Engineer: What is the target, and where does the binder sit?

Analyst: It is a phage tail protein from Lachnospiraceae, possibly just one domain of it. The binder, a nanobody, covers a patch of helices and loops.

Engineer: Here is the target sequence: MAKVYKTKSGDTWDIVAKEVYGDELYTSFLMGNNQKYLDYFIFPEGLLLEIQDKPDNDDDFLPDWRR

And the starting nanobody: QVQLQESGGGLVQAGGSLRLSCAASGQTSGLVIMGWFRQAPGKEREFVALILMREGSTYYADSVQGRFTISRDNAETTVYLQMNSLKPEDTAVYYCAALVRDPVDRSRYSEYWGQGTQVTVSS

Which residues meet?

Analyst: All structures and outcomes here are computed, not measured. Numbering is sequential along each chain, with no antibody scheme. The target presents helical residues, including D14, S28 and M31, and loop residues, including E24, L38 and F41. The binder meets them with all three CDRs and framework residues F37 and F47. Each design is compared with its parent, the best one so far.

Engineer: What does Y59→F in CDR2 do?

Analyst: The modelled interface improves. Tyrosine hydrogen-bonds to the target's S28 backbone and lies against M31, G32, Q35 and L38. Phenylalanine gives up that bond and Q35, but rests on S28, M31, G32 and L38. This largely nonpolar patch may prefer a plain ring. The design becomes the parent.

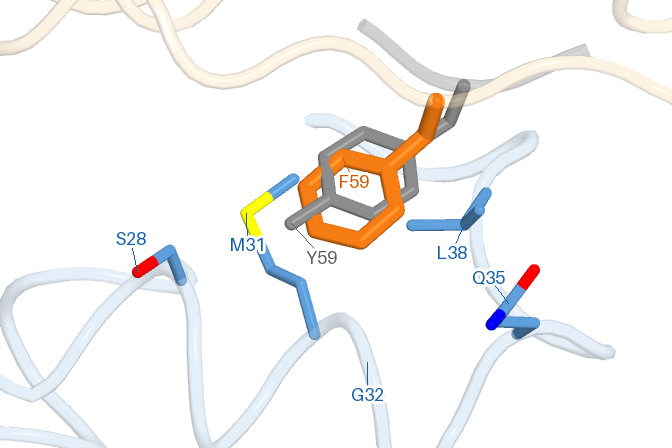
Y59→F beside target S28, M31, G32 and L38, with the old side chain gray, the new one orange and target residues blue. These views use one predicted model apiece and draw its polar contacts as dashes; the text counts only contacts that most of the models share.

Engineer: And L52→F, in the same loop?

Analyst: It is predicted to be very harmful. Leucine nestles against the target's T27, S28 and M31, whereas phenylalanine yields no reliable binding pose. The ring may be too bulky for that space.

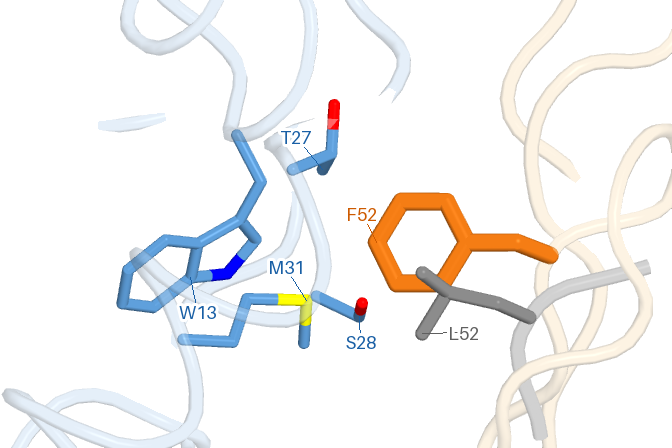
L52→F near target W13, T27, S28 and M31.

Engineer: How does I33→V in CDR1 fare?

Analyst: Computed binding goes down. Both side chains touch the target's F41, so no partner is lost. Valine is one carbon smaller and presumably covers the ring less well.

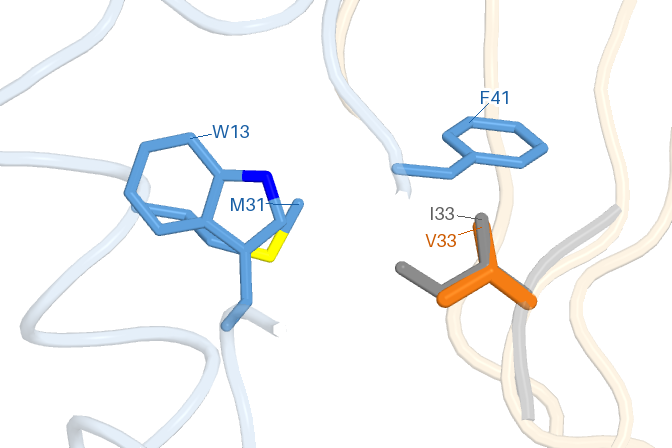
I33→V near target W13, M31 and F41.

Engineer: What about L99→V in CDR3?

Analyst: The modelled interaction gets much weaker. Leucine spans the target's T12, F41 and I42, while valine reaches only F41. The binder's E111 also loses touch with F41. A shorter chain that branches next to the backbone seems a poor fit.

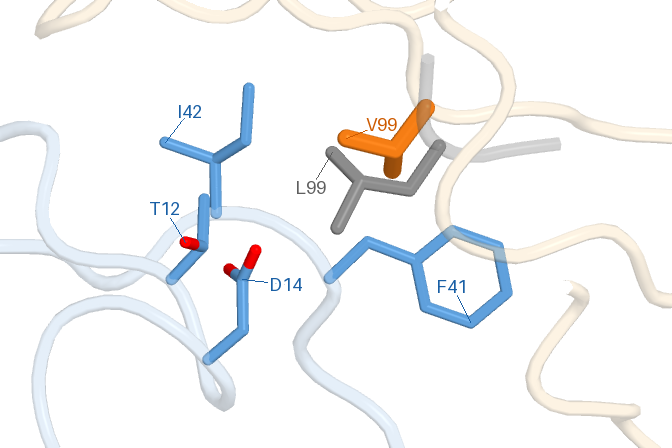
L99→V near target T12, F41 and I42.

Engineer: Back in CDR2, what happens with L52→R?

Analyst: The design ranks far lower. Leucine's fit against target T27, S28 and M31 gives way to a complex that cannot be placed with confidence. Taken with phenylalanine, this suggests the spot wants a compact hydrophobic side chain.

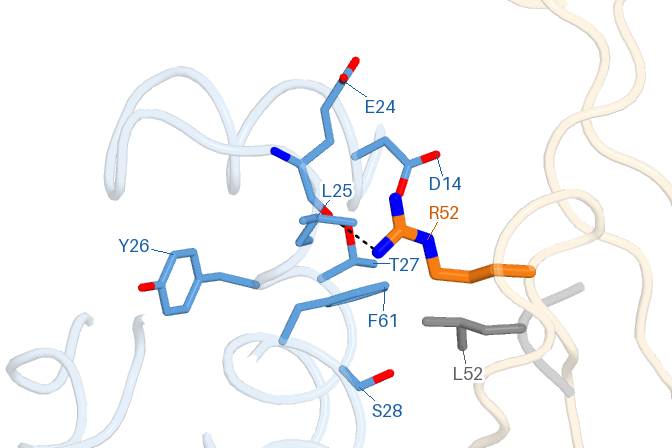
L52→R near target E24, L25, T27 and S28.

Engineer: What comes of E111→Q in CDR3?

Analyst: It is predicted to be helpful. Both residues lie against the target's F41, so the contacts don't explain the gain. A neutral amide may be easier than a negative charge to place beside that ring on an acidic target. The edit joins Y59→F in the parent.

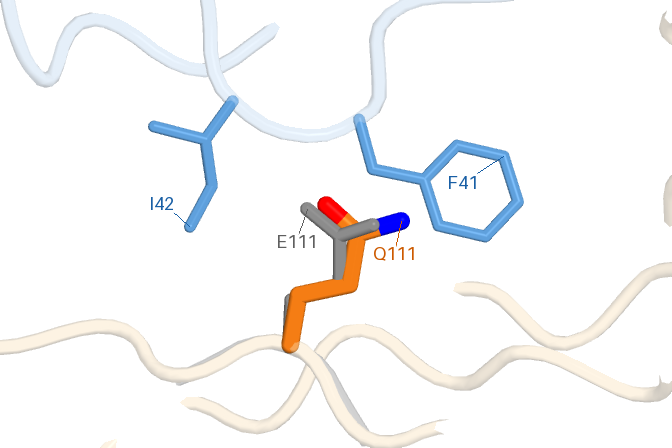
E111→Q beside target F41 and I42.

Engineer: And Y109→R, also in CDR3?

Analyst: Computed binding is about unchanged. Tyrosine touches the target's T12, D14 and I15 and hydrogen-bonds to D14. Arginine keeps T12 and I15 and forms a salt bridge with D14. Elsewhere, binder V32 gains contact with D14 and Q111 with I42, but binder L50 leaves L38 and R101 loses its salt bridge to E24. These shifts may cancel, and the parent stays.

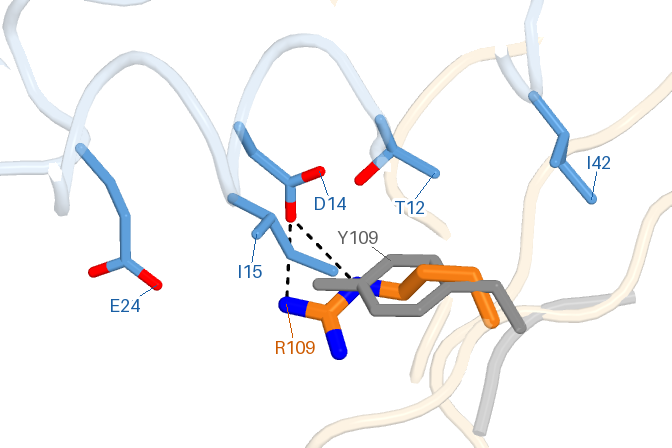
Y109→R near target T12, D14, I15 and E24.

Engineer: What does L99→I do?

Analyst: It is predicted to be very harmful. Leucine's hold on target T12, F41 and I42 is replaced by no dependable pose. Isoleucine matches leucine in size but branches early, like valine, so shape probably matters here.

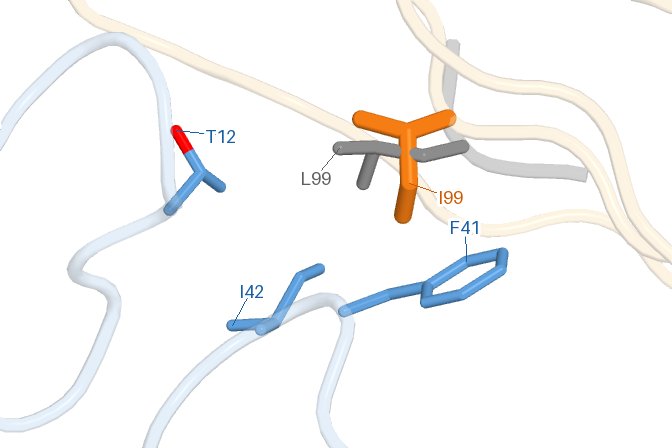
L99→I near target T12, F41 and I42.

Engineer: How about V32→I in CDR1?

Analyst: It is predicted to be harmless, with no gain either. Each residue only grazes the target's D14, and an extra carbon likely offers little to a carboxylate. Valine stays.

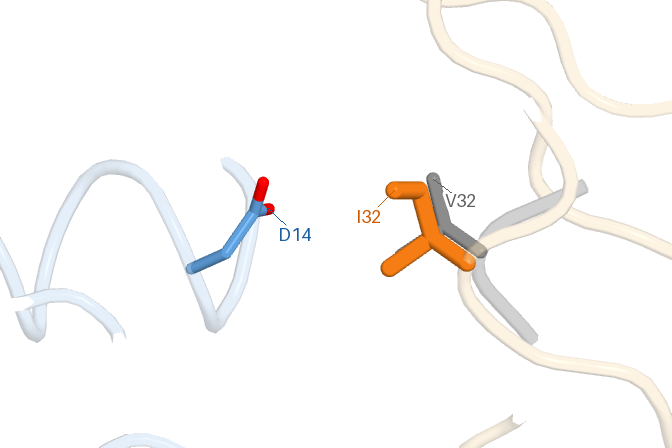
V32→I beside target D14.

Engineer: And S57→T in CDR2?

Analyst: The design ranks level with the parent. Serine just skims the target's S28, threonine settles against it, and binder F59 picks up target Q35. That added contact brings no clear benefit, so the edit is not kept.

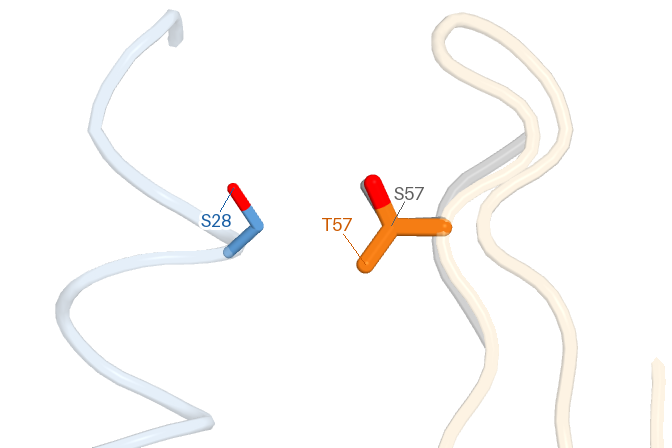
S57→T beside target S28.

Engineer: What is the effect of Y109→F?

Analyst: The modelled interface deteriorates. The ring still meets target T12, D14 and I15, but the hydrogen bond to D14 disappears with the hydroxyl. A new salt bridge from binder R101 to D14 does not compensate. Since arginine is tolerated, position 109 seems to need a polar group that reaches D14.

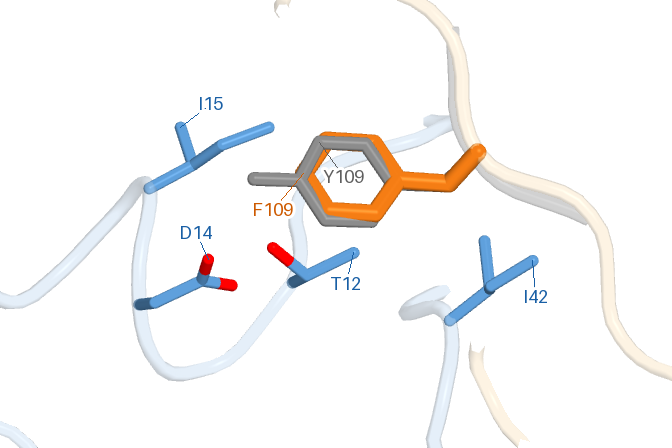
Y109→F near target T12, D14 and I15.

Engineer: What about E55→D in CDR2?

Analyst: Computed binding goes up. Glutamate hydrogen-bonds to the target's S28 in the starting design, but only brushes it in this parent. Aspartate makes the bond, probably because its shorter chain positions the carboxylate better. The edit is carried forward with Y59→F + E111→Q.

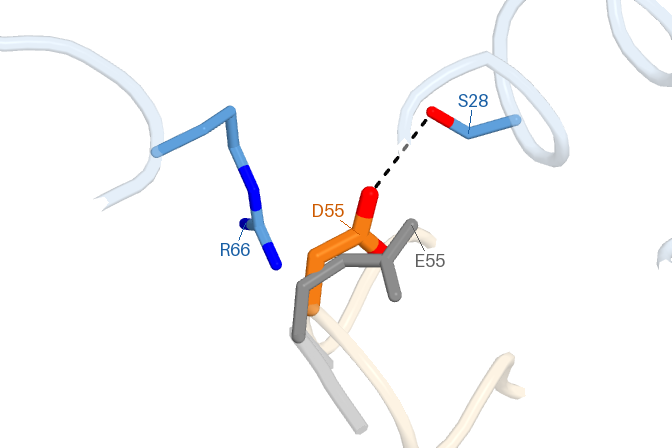
E55→D near target S28 and R66.

Engineer: How does S110→Y in CDR3 turn out?

Analyst: The modelled interaction holds steady. Serine and tyrosine alike have only glancing contact with the target's I42, so the large ring apparently finds nothing more to grip. Serine remains.

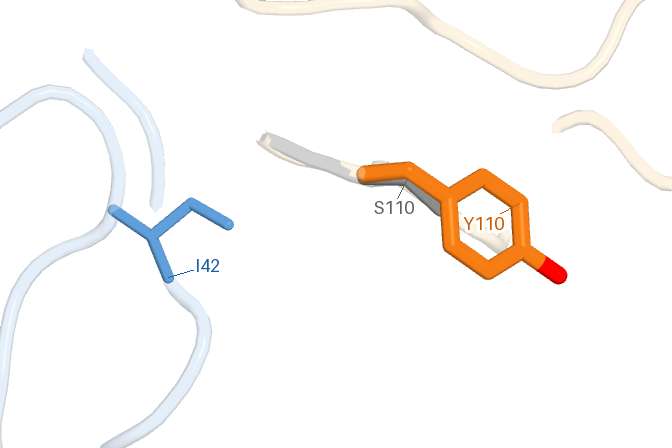
S110→Y beside target I42.

Engineer: And R54→T in CDR2?

Analyst: It is predicted to be harmless. In this parent, arginine lies along the target's E24 and L25 and forms a salt bridge with E24. Threonine makes no lasting contact, which suggests that bridge adds little, perhaps because water competes for the charges. With nothing gained, the parent keeps arginine.

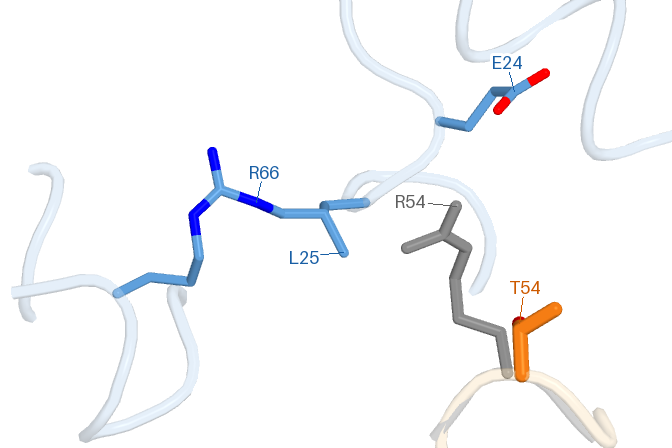
R54→T near target E24, L25 and R66.

Engineer: What happens with Q111→Y?

Analyst: The modelled interface deteriorates sharply. Glutamine touches the target's F41, and tyrosine touches both F41 and I42, so the contacts alone don't account for the drop. The ring may crowd the binder's other side chains around F41.

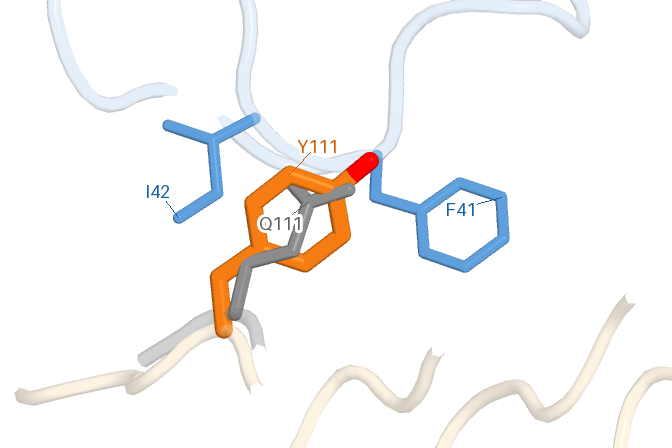
Q111→Y beside target F41 and I42.

Engineer: What does D55→N do?

Analyst: Computed binding goes down steeply. Asparagine keeps the hydrogen bond to target S28 and adds contact with P63, while binder L52 loses target M31. Because the two side chains are so alike in shape, the missing negative charge is a plausible cause.

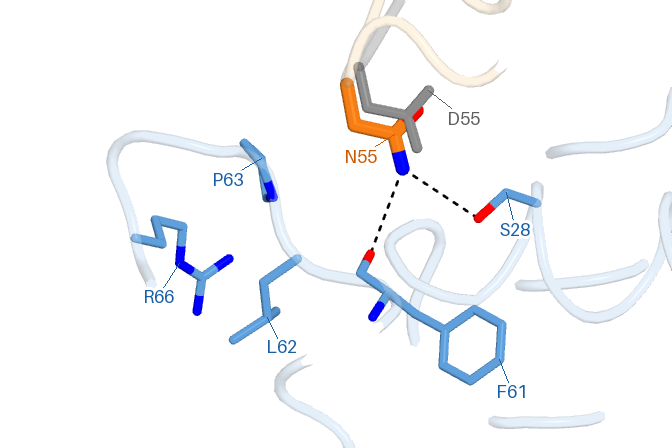
D55→N near target S28, P63 and R66.

Engineer: And D55→Y?

Analyst: The design ranks far lower. Tyrosine trades the hydrogen bond to target S28 for contact with L25 and P63. Both neutral replacements fall well below aspartate, consistent with a preference for a short acid.

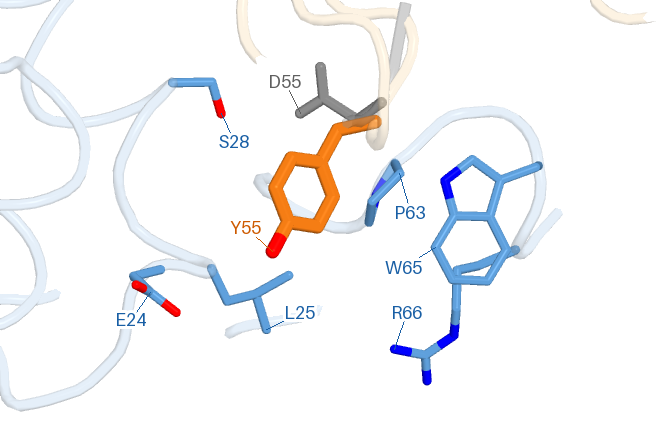
D55→Y near target L25, S28 and P63.

Engineer: What about Y109→S?

Analyst: The modelled interaction gets weaker. Serine loses the hydrogen bond to target D14 and scarcely reaches T12, I15 or I42. Binder V32 now touches D14 and R101 forms a salt bridge with it, without making up the loss. A hydroxyl on so short a chain seems unable to stand in for tyrosine's.

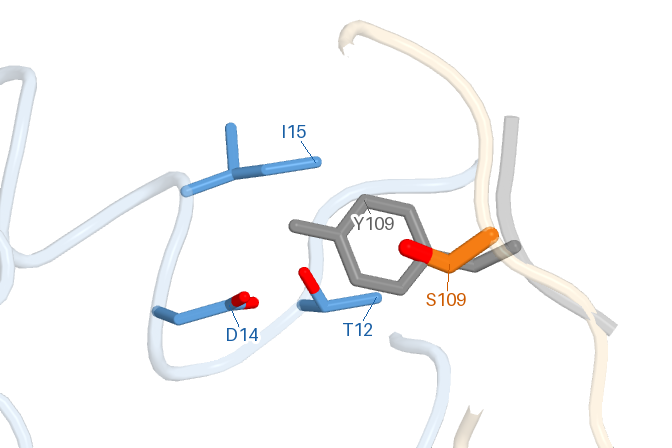
Y109→S near target T12, D14 and I15.

Engineer: Which design is best overall?

Analyst: The one with Y59→F + E111→Q + E55→D. It ranks far higher than the start, and its interface is predicted with confidence.

Its sequence is: QVQLQESGGGLVQAGGSLRLSCAASGQTSGLVIMGWFRQAPGKEREFVALILMRDGSTFYADSVQGRFTISRDNAETTVYLQMNSLKPEDTAVYYCAALVRDPVDRSRYSQYWGQGTQVTVSS

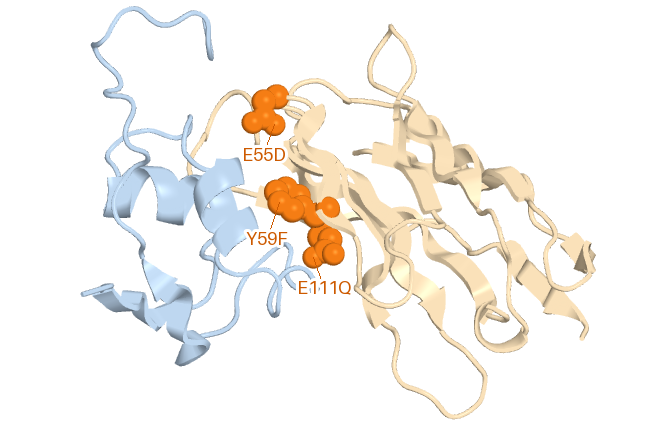
The whole final complex, with the target pale blue, the binder pale orange and side chains that differ from the start as orange spheres.

Engineer: So what does this target want from a binder?

Analyst: The predictions favor closely fitted hydrophobic side chains on two patches. Around the target's F41, they favor binder I33, L99 and a neutral glutamine at 111, alongside F37 and A97, which go untested. Around the target's M31 and L38, they favor binder L52 and a plain phenylalanine at 59, alongside the untested F47 and L50.

For polar contacts, they favor aspartate at binder position 55, facing target S28, and tyrosine or arginine at 109, long enough to bond with target D14. Binder positions 32, 54, 57 and 110 tolerate the edits tried but gain nothing.

They argue against larger residues at 52, early branching at 99, shrinking 33, tyrosine at 111, removing the charge at 55, and giving up the bond from 109 to D14. Extra contact alone does not reliably raise predicted binding.